Interviewer: The target is the tRNA (N6-threonylcarbamoyladenosine(37)-N6)-methyltransferase TrmO from Betaproteobacteria: MNTPDLNDAFTLRPIGRVRTPWRQLQDCPRGVRGLGEPAWLEIDPAFEDALLGIEQASHLHVLYWLHQAPRQTLRRPTPHDGVLRGVFATRSPQRPNPIGMAVAQRLRREGARLLVSGLDCLDGTPLIDIKPYLPQADCVPGATLAWQPAPVPVPAPAP

The starting binder is a nanobody, numbered sequentially along its chain: QVQLQESGGGLVQAGGSLRLSCAASGSIFSNNLMGWYRQAPGKQRELLASIISDGVTIYADSVKDRFTISRDNAKNTVYLQINSLKPEDTAVYYCNSYDLDEPSPDGIYWGQGTQVTVSS

Designer: Every structure and outcome here is a computational prediction, not a measurement.

Interviewer: What does S50E/V56L/S104P do to the binder?

Designer: Predicted affinity is far lower, with no reliable pose. Binder S50 originally hydrogen-bonds to target E37, so a glutamate there may put two negative charges together. The starting design remains the running best.

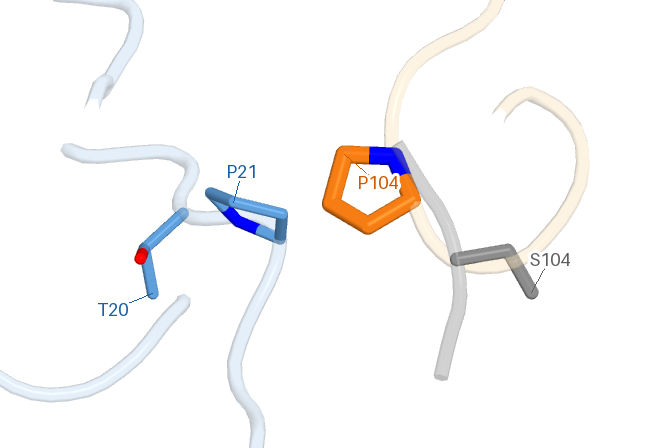
S104P near target T20 and P21, with the old side chain gray, the new one orange and target residues blue. Only one of the repeated predictions is pictured each time, with dashes for its possible hydrogen bonds; the text follows the consensus of the predictions, so the two can differ.

Interviewer: And P103W/S104T/P105Q, in CDR3?

Designer: It is expected to hurt badly. The binder's two prolines originally rest against target T20, P21 and R23. The variant cannot be placed confidently, but replacing them may cost both packing and loop rigidity.

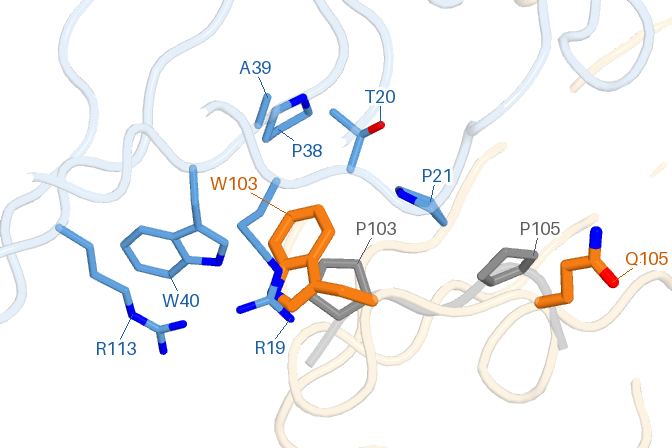
P103W and P105Q, overlaid on the earlier pose near target T20, P21 and W40.

Interviewer: What about N31S/L33P/L100V?

Designer: Predicted binding is much weaker, and the pose is uncertain. Beforehand, binder N31 hydrogen-bonds to target R108, while the leucines meet target P38 and L115. Shorter replacements may not reach, and proline could distort the backbone.

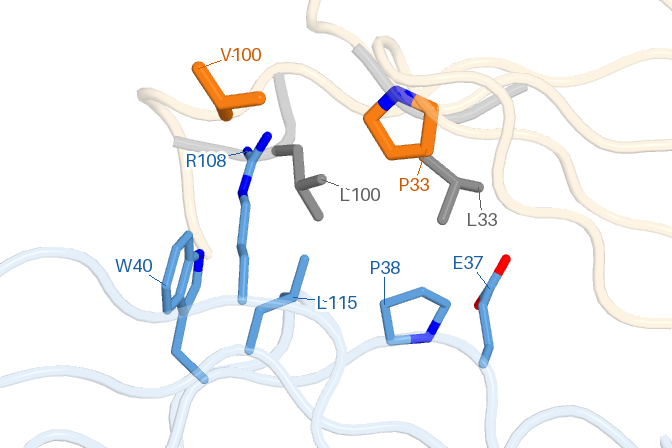
L100V and L33P, overlaid on the earlier pose near target P38, W40 and L115.

Interviewer: How does N31E/E102W/P105D fare?

Designer: It is expected to reduce affinity sharply. Acids might seem suitable, since binder N31 contacts target R108 and binder P105 contacts target R23, but no dependable pose supports new salt bridges.

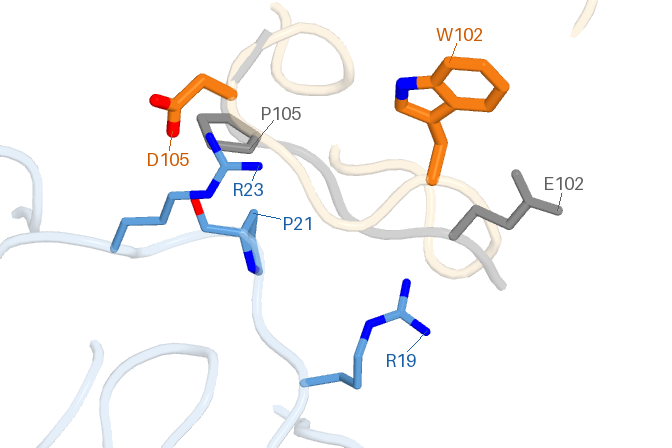
E102W and P105D, overlaid on the earlier pose near target R19, P21 and R23.

Interviewer: And Y59S/S104Y/P105T?

Designer: That is predicted to be very harmful, leaving the new contacts unknown. Binder Y59 has no lasting target contact and S104 only grazes target P21. Crowding by the new tyrosine or loss of the neighbouring proline could contribute.

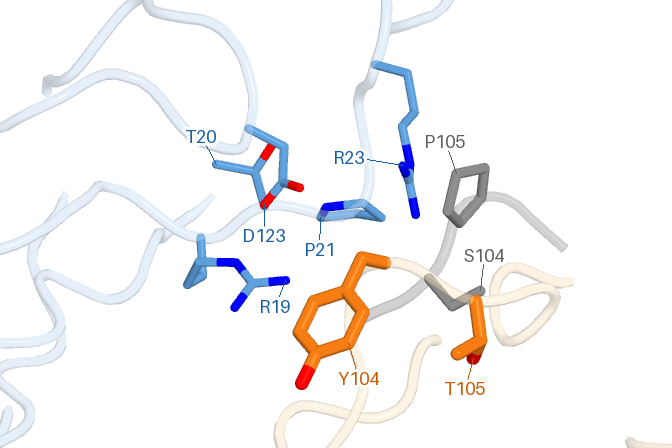
S104Y and P105T near target P21, R23 and D123.

Interviewer: What happens with Y98R/L100I/I108D?

Designer: Predicted affinity is much lower, without a settled pose. Binder Y98 and I108 originally cover target P21, with I108 also reaching target W22. Charged replacements probably suit those nonpolar rings poorly.

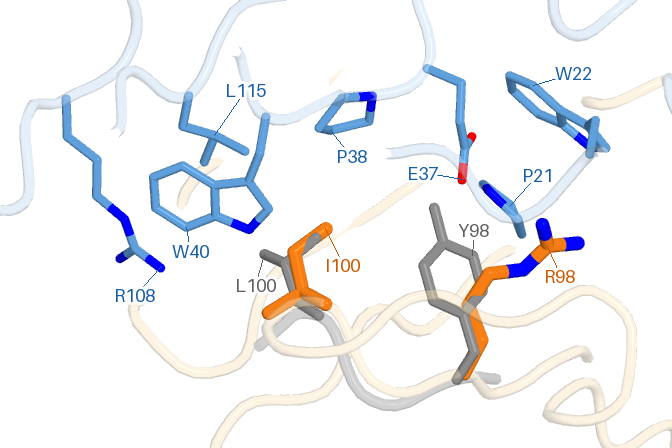
L100I and Y98R near target P21, W40 and L115.

Interviewer: And V56W/Y98H/P103Q?

Designer: Predicted binding is far weaker. Binder V56 starts against target L107, and Y98 and P103 against target P21. The new arrangement is unclear, though histidine and glutamine may offer that proline too little nonpolar surface.

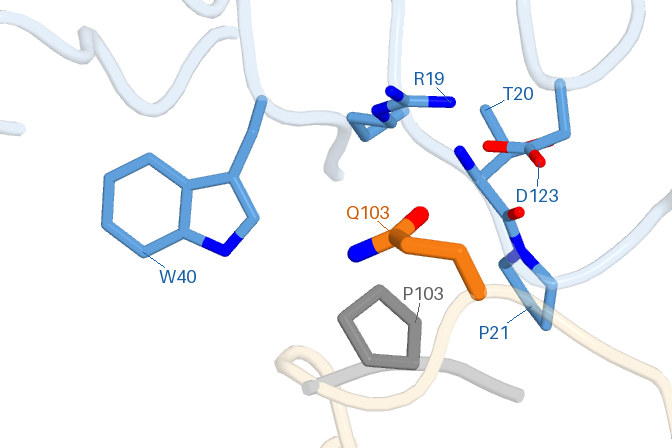
P103Q near target R19, T20, P21 and W40.

Interviewer: How about I52R/Y98L/D101V?

Designer: It is expected to hurt greatly, and no trustworthy pose emerges. Valine cannot keep binder D101's salt bridge to target R113, while arginine brings charge where binder I52 lies against target P38. Either could matter.

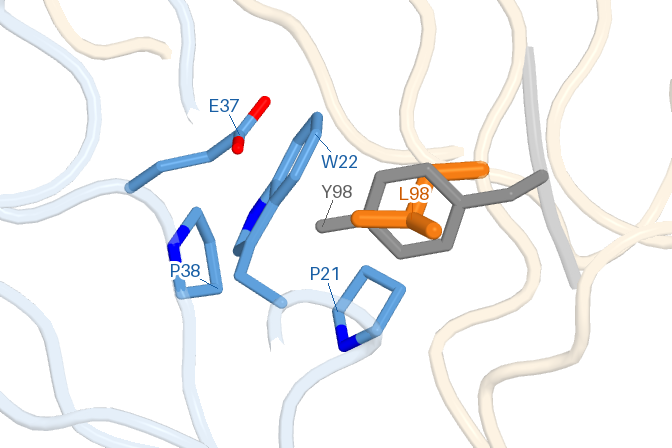
Y98L, overlaid on the earlier pose near target P21 and W22.

Interviewer: What of S50L/Y98E/P103K?

Designer: Predicted affinity falls steeply, with the placement unresolved. Leucine cannot reproduce binder S50's hydrogen bond to target E37, and the other mutations put charges at positions that cover target P21, plausibly a poor match.

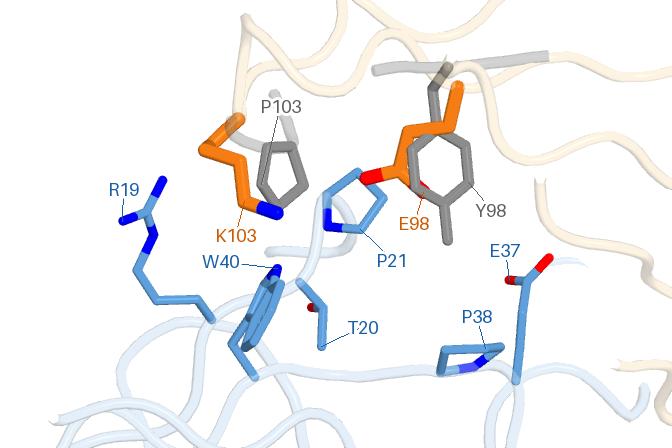
Y98E and P103K, overlaid on the earlier pose near target T20, P21 and E37.

Interviewer: And L33K/P103E/P105W?

Designer: This is predicted to be very harmful. It replaces binder L33, which sits against target P38, and both prolines beside target P21. Lost packing is a possible cause, but the pose is too uncertain to tell.

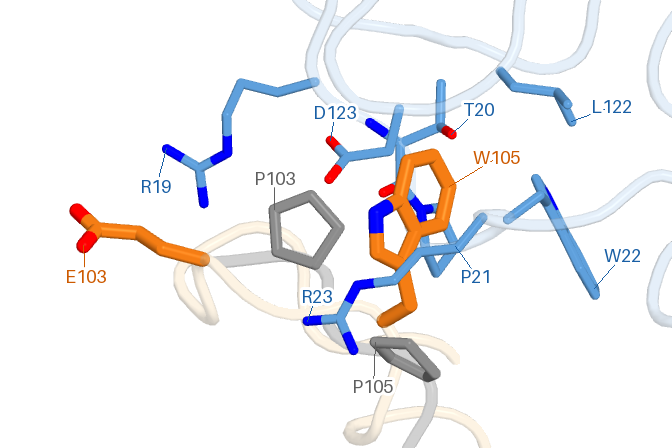
P103E and P105W, overlaid on the earlier pose near target T20, P21 and R23.

Interviewer: What does L100I/S104T/I108F do?

Designer: Predicted binding is much weaker despite the similar chemistry. Binder L100 originally fits against target L115, and binder I108 against target P21 and W22. Shape may matter, though there are no reliable new contacts to explain it. The starting design is still the running best.

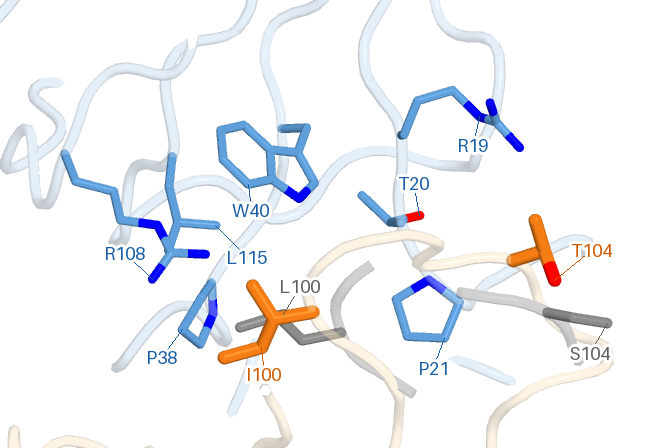
L100I and S104T near target P21, W40 and L115.

Interviewer: And S53D/I58V/L100M?

Designer: Predicted affinity is higher, making this the running best. In CDR2, binder position 53 goes from no stable contact to a salt bridge with target R108. Binder V58 keeps target P38 and trades S117 for L35 and E37, while binder M100 meets target P38. Some contacts disappear, including binder Y37's hydrogen bond to target E37. The added charge pair may help, but no mutation is isolated.

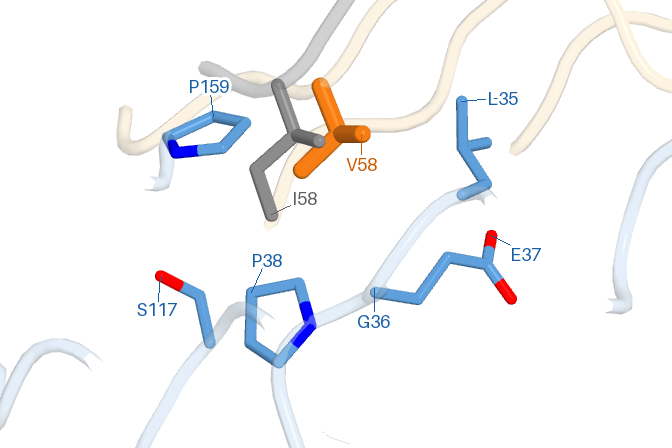
I58V near target L35, E37, P38 and S117.

Interviewer: From there, what about L33R/D54G/P105N?

Designer: It is expected to reduce affinity greatly, so it is dropped. Binder R33 turns packing against target E37 into a salt bridge, but binder positions 31, 53 and 54 all lose their bonds to target R108. Binder N105 only brushes target P21, where proline covers P21 and R23. These losses probably outweigh the gain.

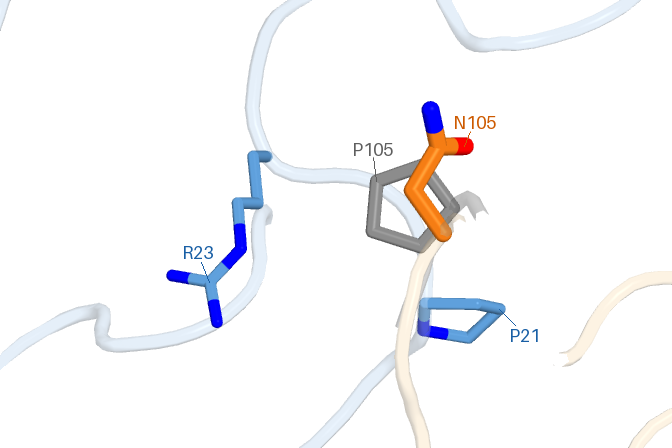
P105N near target P21 and R23.

Interviewer: How does I52L/V56Y/Y98W fare?

Designer: Predicted binding is far stronger, and this becomes the running best. Binder L52 keeps target P38 and adds L115. Binder Y56 keeps target L107, adds P38 and hydrogen-bonds to S117. Binder W98 extends from target P21 to R19, T20 and W40. The larger rings plausibly cover this surface more fully, though the credit belongs to the set.

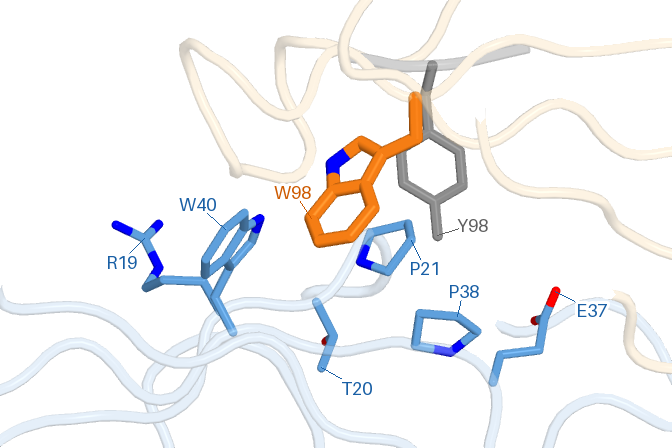
Y98W near target R19, T20, P21 and W40.

Interviewer: And F29S/N31T/I108V?

Designer: Predicted affinity is lower, so the running best stands. Binder T31 lacks asparagine's hydrogen bond to target R108, and the shorter V108 keeps target P21 but loses W22. Binder position 29 has no persistent target contact either way.

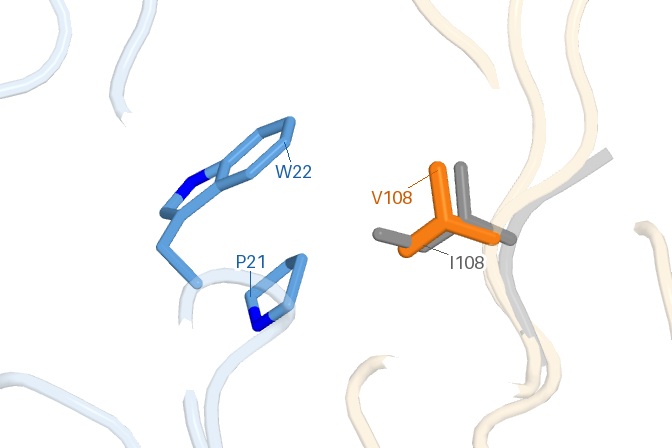
I108V near target P21 and W22.

Interviewer: What about N31T/M34R/I108V?

Designer: That is expected to enhance affinity and becomes the running best. Binder T31 and V108 give up the same contacts as before, while binder L33 gains packing against target E37, and binder M100 against target P38. These two variants differ only at binder positions 29 and 34, neither steadily touching the target, so direct contacts don't explain the reversal. Keeping F29, adding R34, or both may favourably shape the binder.

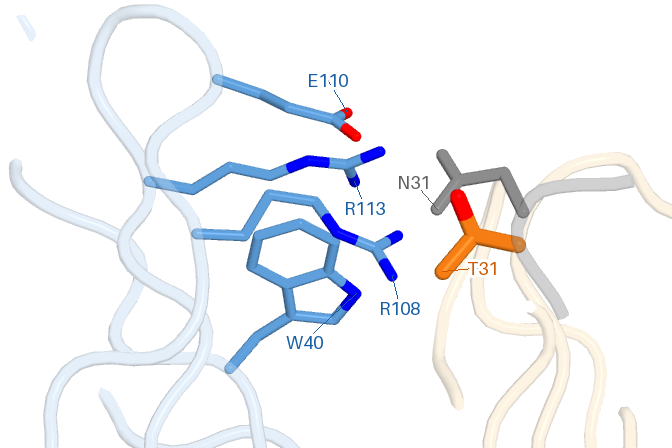
N31T near target W40, R108 and E110.

Interviewer: Which design is best overall?

Designer: That one, with predicted binding far stronger than the start. It carries S53D/I58V/L100M, I52L/V56Y/Y98W and N31T/M34R/I108V: QVQLQESGGGLVQAGGSLRLSCAASGSIFSTNLRGWYRQAPGKQRELLASILDDGYTVYADSVKDRFTISRDNAKNTVYLQINSLKPEDTAVYYCNSWDMDEPSPDGVYWGQGTQVTVSS

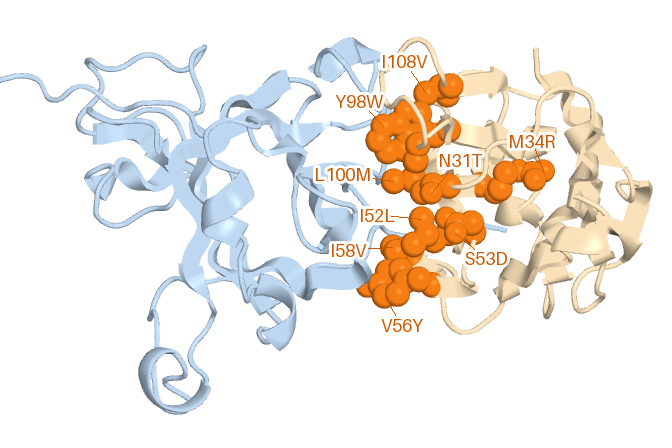
The whole final complex, target pale blue and binder pale orange, with side chains that differ from the start as orange spheres.

Interviewer: What does this target want from a binder?

Designer: The predictions favor nonpolar cover for two target prolines: binder W98, P105 and V108 around P21, and binder L33, L52, Y56 and M100 around P38. Large aromatics suit binder positions 56 and 98, specifically tyrosine and tryptophan respectively.

They also favor acidic binder D53 and D54 facing target R108, binder D106 facing target R23, and a small hydroxyl at binder S50 for target E37. In the framework, binder R45 and L47 make backbone hydrogen bonds to target R30.

The predictions argue against charges at binder positions 33, 52 and 98, and against replacing S50, P103, S104 or P105. Because mutations always come in groups, these are patterns across variants rather than isolated effects.